Side-chain changes in a minibinder against an HTH ArsR-type domain

A protein surface that mixes aromatic, neutral polar and basic side chains poses an awkward chemical problem: a binder must cover its hydrophobic parts without depriving the neighbouring polar groups of partners. The site studied here, on an HTH ArsR-type domain-containing protein from the TACK group, was of this kind. The binder was a 72-residue minibinder with two helices joined by a loop.

Target sequence: MTQHFAAATPLVLGISSPQHTELNQTTRANIYAYVESNPGVHFRGICEGLSLSVGMVQYHTGILAGAGFLTVYSDGKIQRFFISKRYSNRKMAIISLLRHKTAGSILKIISHKESVSHCDLAYQLGITSQGLTWQIHKLQKEGVVKESCDGLKLTYYINEQDVSTLRESIALVD

Starting binder sequence: QLREYQRRLRDFLADAALALDEFFEDEAEDNEDNSPNGVSDEEIEEFLRFLVEQARRFLRELREEAARERQQ

Modelled complex:
């Protein structure tokens, strides 16, 4: 009886029978590995990616976060998960922006082209000019996108301080 | 003329309506609640303030055009 407790130390934070403990350790390890492979994944993304119930994911992410293995990053109402001590706060913010469909597409396009006009960007995304202006407004508030007026056209580029972080982050989420 | 002013106002409102649709579609796709009704009050307020500023810019443009026409 007592030797099973001694053998189950590194990731197990309870308790019960060896077979129940082993299943919990396996599920918890799978969640950790999934977050490691999918930085910034949100709660429902873990549920869907591993085919686990909401209750199971809530239980295990709570244990992993409490033990210091996962960091929970707040992206508005969305909770996103990262391996602890692996990413700076800025990199977590940028990865989180990349997880948004439209904002993420904008960042990838500007990063690839170095600068892009408003009209070309709206056309490539298939959204209205005002819809793009709204998205750029949010990205400018985050400090990642800047604008320049080059003669008759408005162009967008990545804040120089974020260029390398964004490029690394795109490689992580692609 | 009055017809041109009315047309420009109608175009602005049509663009704003499409942008509103795009706002809700984008928020629904990104949120864990995954519902148009799940958009936070804070996000809606920020979008509305954005639209108000766009309307103010539109009005300034119209006023500037009217001023230029009087100086001909």
């Amino acid at each position: 009886m007592t030797q099973h407790f001694a053998a189950a130390t590194p990731l197990v934070l309870g308790i019960s029978s060896p077979q129940h403990t082993e299943l919990n350790q396996t599920t918890r390890a799978n969640i950790y590995a999934y977050v490691e492979s999918n930085p910034g994944v949100h709660f429902r993304g873990i549920c869907e990616g591993l085919s686990l119930s909401v209750g199971m994911v809530q239980y295990h992410t709570g244990i992993l976060a409490g033990a210091g293995f996962l960091t929970v990053y707040s992206d508005g109402k969305i909770q996103r998960f990262f391996i602890s001590k692996r990413y700076s706060n800025r990199k977590m913010a940028i990865i989180s922006l990349l997880r948004h469909k439209t904002a993420g597409s904008i960042l990838k396009i500007i990063s690839h082209k170095e600068s892009v006009s408003h009209c070309d960007l709206a056309y490539q995304l298939g959204i209205t000019s005002q819809g793009l202006t709204w998205q750029i407004h949010k990205l400018q508030k985050e400090g990642v996108v800047k604008e320049s007026c080059d003669g008759l056209k408005l162009t967008y580029y990545i804040n120089e301080q974020d260029v390398s972080t964004l490029r690394e982050s795109i490689a992580l989420v692609d | 003329q009055l017809r041109e002013y009315q047309r420009r106002l109608r175009d602005f409102l049509a663009d704003a309506a499409l942008a509103l649709d795009e706002f809700f579609e984008d928020e629904a796709e990104d949120n864990e609640d995954n519902s148009p009704n799940g958009v936070s009050d804070e996000e809606i307020e920020e979008f509305l303030r954005f639209l108000v500023e766009q309307a103010r810019r539109f009005l300034r443009e119209l006023r500037e055009e009217a001023a230029r026409e009087r100086q001909q």

All structures and outcomes described here were computed, and no affinity was measured. Each mutant was made from the best binder so far, termed the template, and compared with it.

In the starting model, the binder's first helix ran past target Gln130, Thr128, Thr102 and Lys101, and its loop lay near target Arg44. The second helix faced target Trp134, His137 and Lys141.

1. When introduced into the binder, F12H improved predicted binding. Phe12, in the first helix, had only grazed target Gln130, whereas His12 formed a backbone hydrogen bond to it. A smaller, polar ring probably sat more comfortably beside the glutamine amide. This mutant became the template.

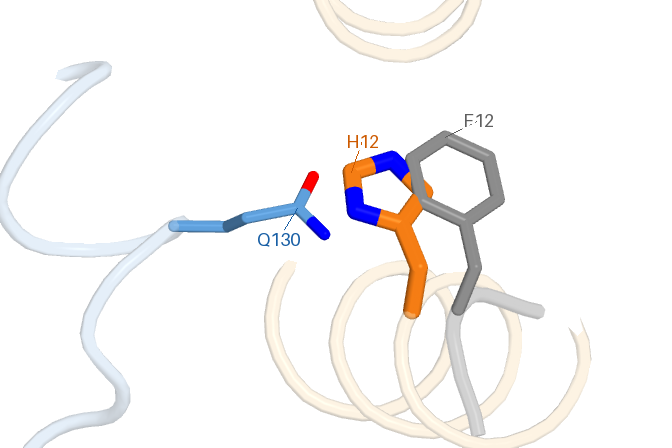
F12H beside target Gln130, with the old side chain in gray, the new one in orange and the target's residues in blue. Only one of the repeated predictions is pictured each time, with dashes for its possible hydrogen bonds; only those that persist from model to model count as bonds in the text.

2. The modelled interaction between the target and the E32G, D33T mutant was essentially unaffected. In the loop, Glu32 had made a backbone hydrogen bond to target Arg44, while Asp33 had formed a salt bridge with Arg44 and rested against target His42. Both replacements merely brushed Arg44, suggesting that these loop contacts contributed little. The template was kept.

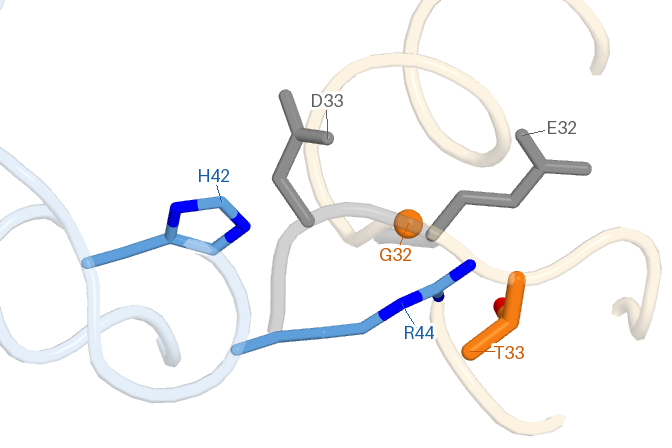
E32G and D33T with target His42 and Arg44.

3. Modelling suggested that, upon E32M, the binder retained its affinity. Met32 lay against target Arg44 in place of the backbone hydrogen bond, while binder Asp33 gained contact with target Phe43 and a hydrogen bond to the Arg44 backbone. The loop apparently had comparable ways of meeting this patch, and the change was not adopted.

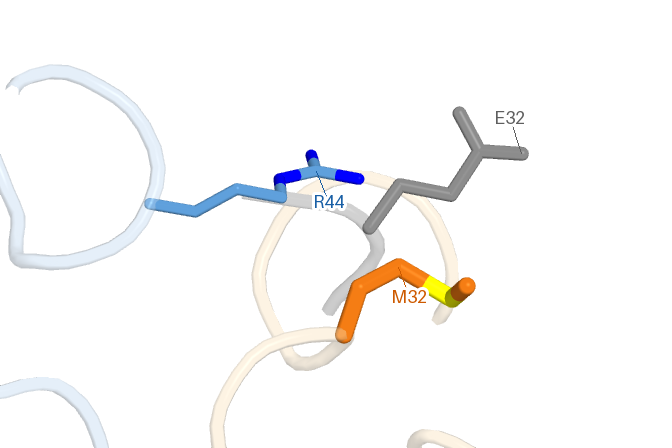
E32M beside target Arg44.

4. Introducing L18F and F50S lowered predicted binding sharply. Leu18, in the first helix, had rested on target Thr128, and Phe50, in the second, had covered target Thr133, Trp134 and His137. The mutant could not be placed reliably on the target. Serine would leave that aromatic surface uncovered, although crowding by Phe18 might also have contributed. Both changes were discarded.

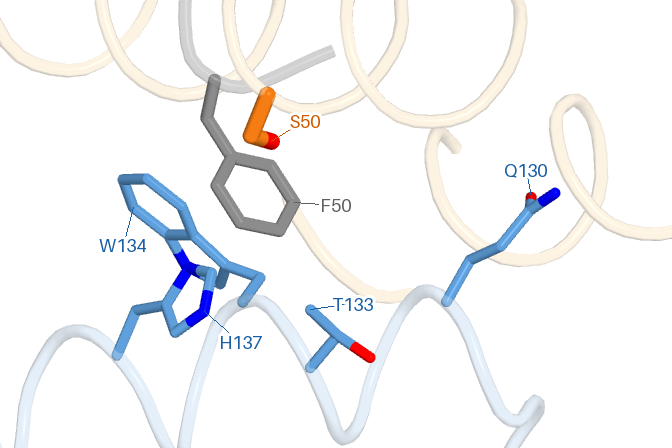
F50S with target Gln130, Thr133, Trp134 and His137.

5. In the binder's loop, D33E had no appreciable effect on predicted binding. Despite keeping the charge, the longer Glu33 lost the salt bridge to target Arg44 and the contact with His42, while binder Asn31 came to rest on target Lys77. The ion pair again appeared dispensable, and the template stood.

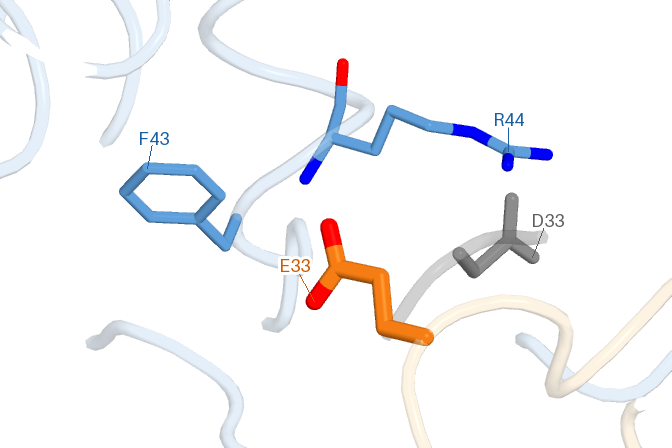
D33E near target Phe43 and Arg44, with the old binder superimposed on the new pose.

6. The computed interaction with the L18M mutant was about the same. Methionine lay against target Thr128 as leucine had, so either aliphatic side chain seemed adequate there. The template retained Leu18.

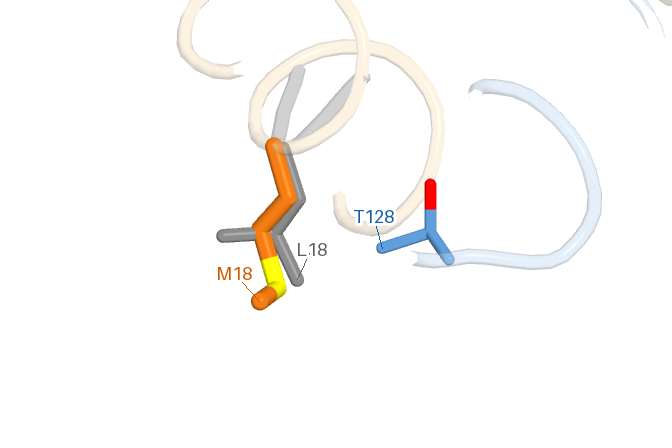
L18M beside target Thr128.

7. Upon D30N and E43Q, the binder was predicted to gain affinity. Asn30, at the end of the first helix, kept the aspartate's packing on target His100 and hydrogen bond to the Lys101 backbone, but not its hydrogen bond to His100. Position 43, in the second helix, had no persistent contact before or after, and binder Glu29 lost its salt bridge to target Lys101. These contacts did not explain the gain, though removing charge from a very acidic binder may have eased internal repulsion. Both changes entered the template.

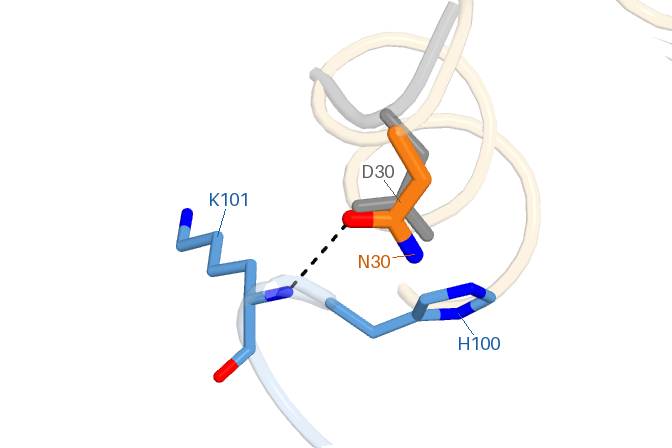
D30N with target His100 and Lys101.

8. Introducing E25Y and E46W greatly weakened modelled binding. Glu25, in the first helix, had paired with target Lys101; Glu46, in the second, had paired with target Lys141 and leaned on Trp134. No dependable pose emerged for the mutant. Lost charge pairing, added bulk or both could have been responsible, and neither change was kept.

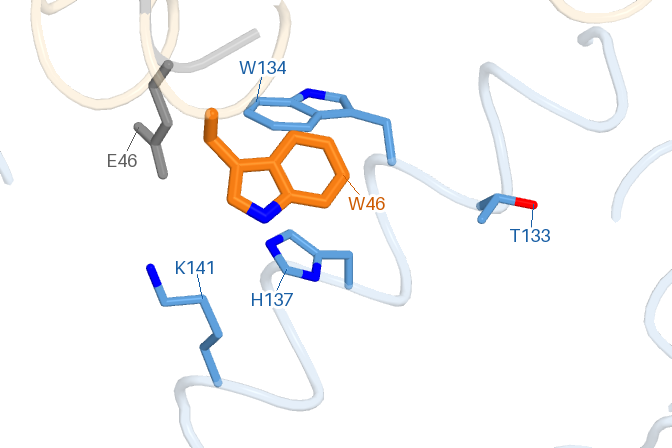
E46W with target Thr133, Trp134, His137 and Lys141, the mutant superimposed on the earlier design's pose.

9. When introduced together, L20F and L51M improved predicted binding. Position 20, in the first helix, made no lasting target contact with either residue. In the second helix, Met51 packed against target Gln130, which Leu51 had scarcely reached. The flexible methionine plausibly filled this gap, but Phe20 might equally have helped the binder's own packing. The double mutant became the template.

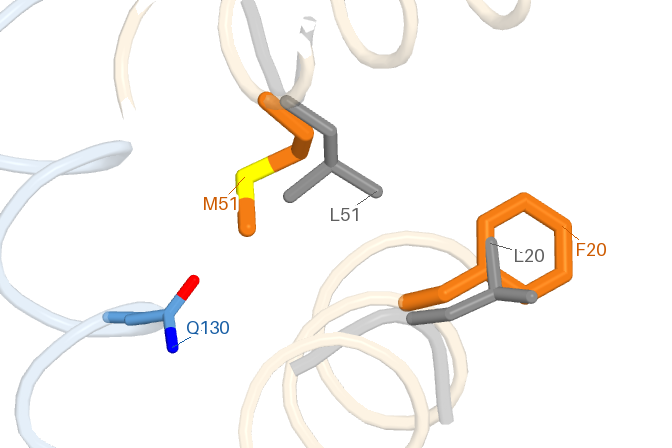
L51M and L20F, shown with target Gln130.

10. The predicted interaction with the D33T, Q43D mutant was largely unaffected. Thr33 loosened the loop's packing on target Arg44, previously uninvolved position 43 formed a salt bridge with target Lys77, and binder Glu32 hydrogen-bonded to target His42. These new, probably solvent-exposed contacts brought no net benefit, and the template stayed.

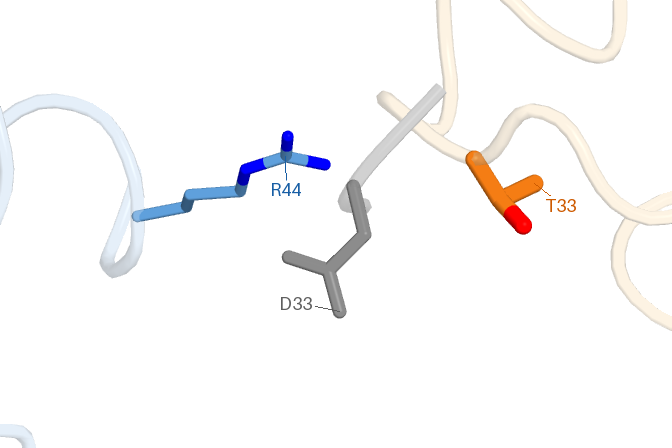
D33T beside target Arg44.

11. Modelling suggested that, upon A14E and E64A, the binder kept its affinity. Neither position, in the first and second helix respectively, engaged the target before or after, and the net charge was preserved. The changes were not carried forward.

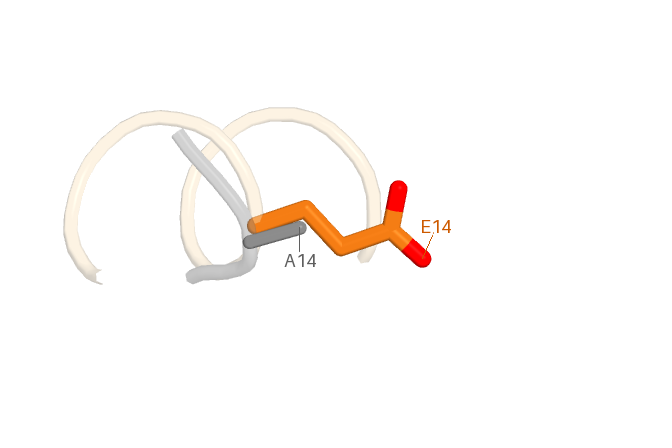
A14E, with no target residue near enough to be drawn.

12. Introducing N31L left predicted binding intact. This loop position only skimmed target Ile78 as either residue, so the added hydrophobicity apparently found little to bury. Binder Asn30 gained a hydrogen bond to target His100 without evident advantage, and the template was unchanged.

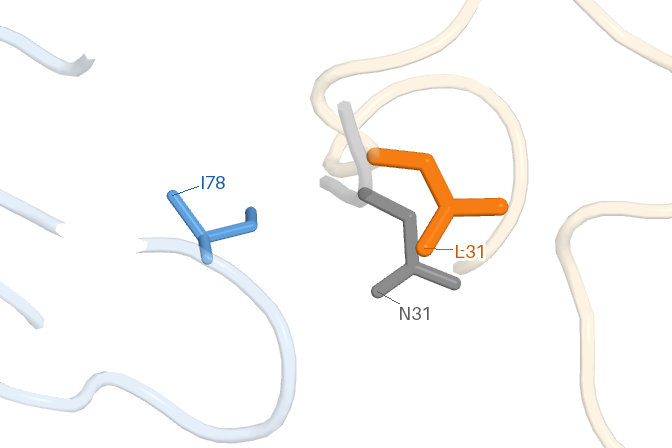
N31L beside target Ile78.

13. When introduced into the template, D33N and F50Y impaired predicted binding. Asn33 drew back from target Arg44, Tyr50 covered target Thr133, Trp134 and His137 as phenylalanine had, and binder Asn30 hydrogen-bonded to target His100. Since other replacements of Asp33 had been tolerated, suspicion fell on the tyrosine hydroxyl, which gained no hydrogen bond to the target. The mutant was set aside.

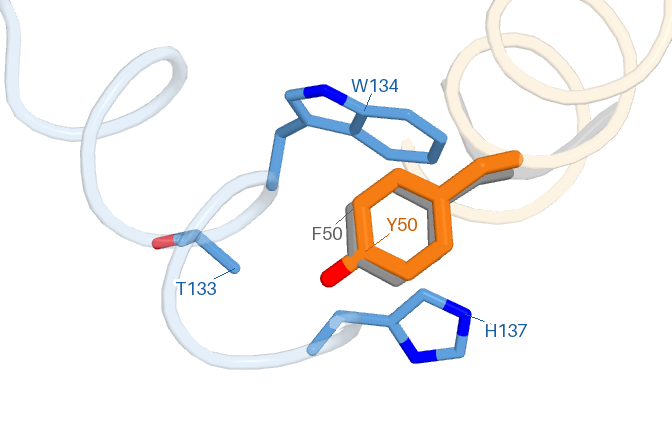
F50Y with target Thr133, Trp134 and His137.

14. The modelled interaction between the target and the A19I mutant suffered severely. Ile19, in the first helix, still lay against target Gln130, but binder His12 and Asp15 lost hydrogen bonds to that residue, and Asp15 left target Thr128. The branched side chain probably wedged the helix away from a surface that alanine fitted closely. New loop contacts, from Glu32 to target His42 and Ser40 to target Lys77, did not compensate. Ala19 was retained.

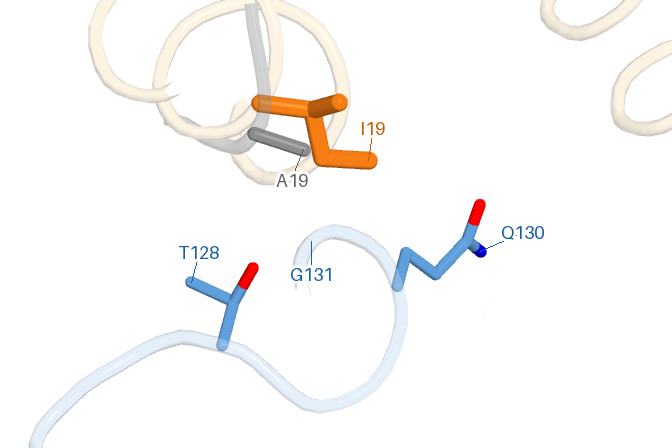
A19I with target Thr128, Gln130 and Gly131.

15. Upon D33T, the binder was predicted to retain its affinity. Threonine made only marginal contact with target Arg44, on which aspartate had packed. Tested alone, the change supported the view that this contact mattered little. The template kept Asp33.

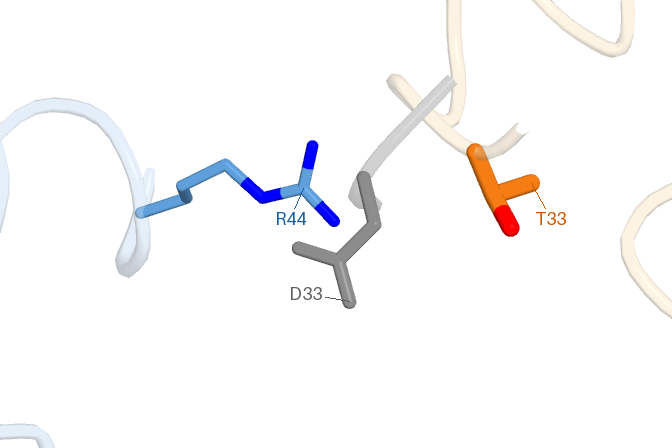
D33T next to target Arg44.

16. Introducing F23Y and E29N, both in the first helix, lowered predicted binding. Phe23 had packed on target Trp134; Tyr23 instead met target His100, Ala103 and Lys138, with a backbone hydrogen bond involving His100. Glu29 had been salt-bridged to target Lys101 in this template, whereas Asn29 only brushed Arg44. Binder Glu46 also gained a salt bridge to target Lys138. The new contacts suggested a shifted, less favourable pose, and neither change was adopted.

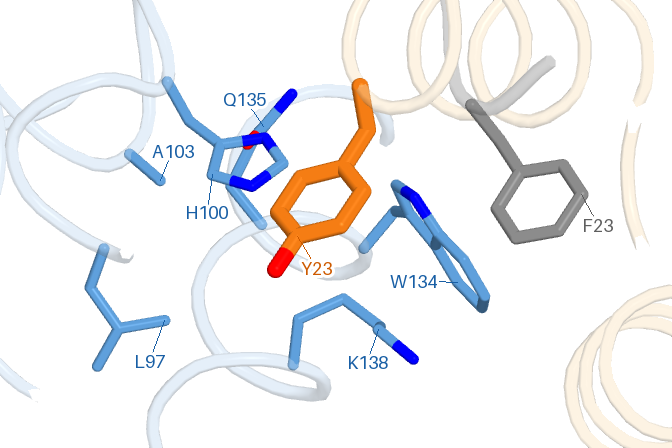
F23Y with target Leu97, His100, Ala103, Trp134, Gln135 and Lys138, the old binder superimposed on the new pose.

17. When combined, D15L and F50Y impaired computed binding. Asp15, in the first helix, had packed on target Thr128 and Gln130 and hydrogen-bonded to the latter. Leu15 hardly reached Gln130, although binder Ala16 gained a backbone hydrogen bond to it. Tyr50 again kept the phenylalanine's contacts. The lost polar side chain, the added hydroxyl or both may have been costly, and the template stood.

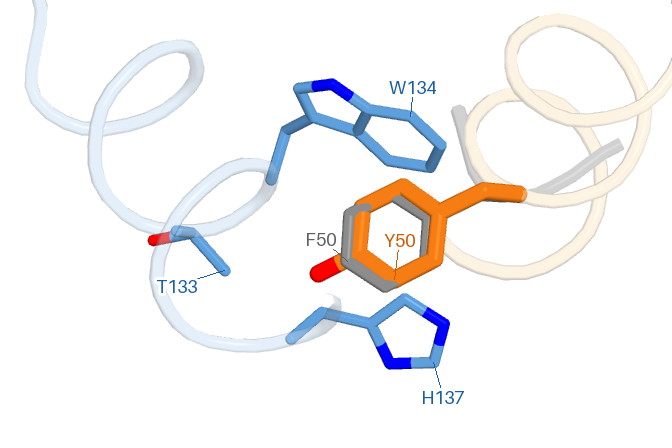
F50Y against target Thr133, Trp134 and His137.

18. The predicted interaction with the D26I, F47M mutant suffered greatly. Asp26, in the first helix, had hydrogen-bonded to target Gln135 and to the side chain and backbone of Thr102; isoleucine could only rest against them. Met47, in the second helix, maintained the phenylalanine's contact with target Trp134. Binder Asp15 and Met51 lost their hold on the target's Thr128 and Gln130 patch, while Asn30 gained a hydrogen bond to target His100. Stranded polar groups were the likelier cause, although the changes were not separated. Both were discarded.

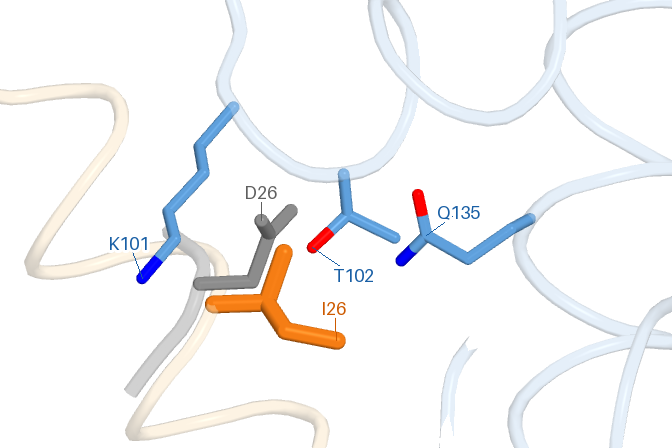
D26I with target Lys101, Thr102 and Gln135.

The best design overall was mutant 9, which carried F12H, L20F, D30N, E43Q and L51M. It was predicted to bind far better than the starting binder, through a confidently modelled interface.

Final binder sequence: QLREYQRRLRDHLADAALAFDEFFEDEAENNEDNSPNGVSDEQIEEFLRFMVEQARRFLRELREEAARERQQ

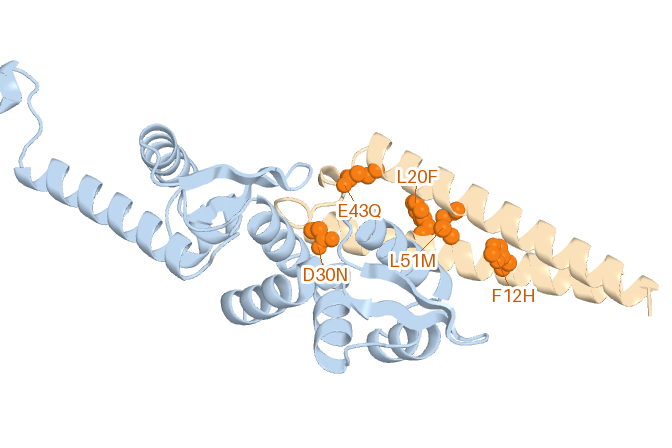
The final complex, with the target in pale blue, the binder in pale orange and side chains that differ from the start as orange spheres.

Taken together, the predictions favoured a binder gripping with its helices. Around target Gln130, they favoured polar His12 and Asp15, a small Ala19 and a flexible Met51. Target Trp134 was best served by Phe23, Phe47 and Phe50, while leucine or methionine at position 18 suited target Thr128. Asp26 supplied hydrogen bonds to target Thr102 and Gln135, Asn30 met the Lys101 backbone, and Glu29 and Glu46 paired with Lys101 and Lys141. Glu22 hydrogen-bonded to target Thr128 but was never varied. Loop positions 31 to 33 tolerated varied chemistry without reward.

The clearest feature to avoid was branched bulk at position 19. On the weaker evidence of paired changes, the predictions also disfavoured serine at 50, tyrosine at 23 or 50, and hydrophobic or aromatic replacements for the acidic residues at 15, 25, 26 and 46.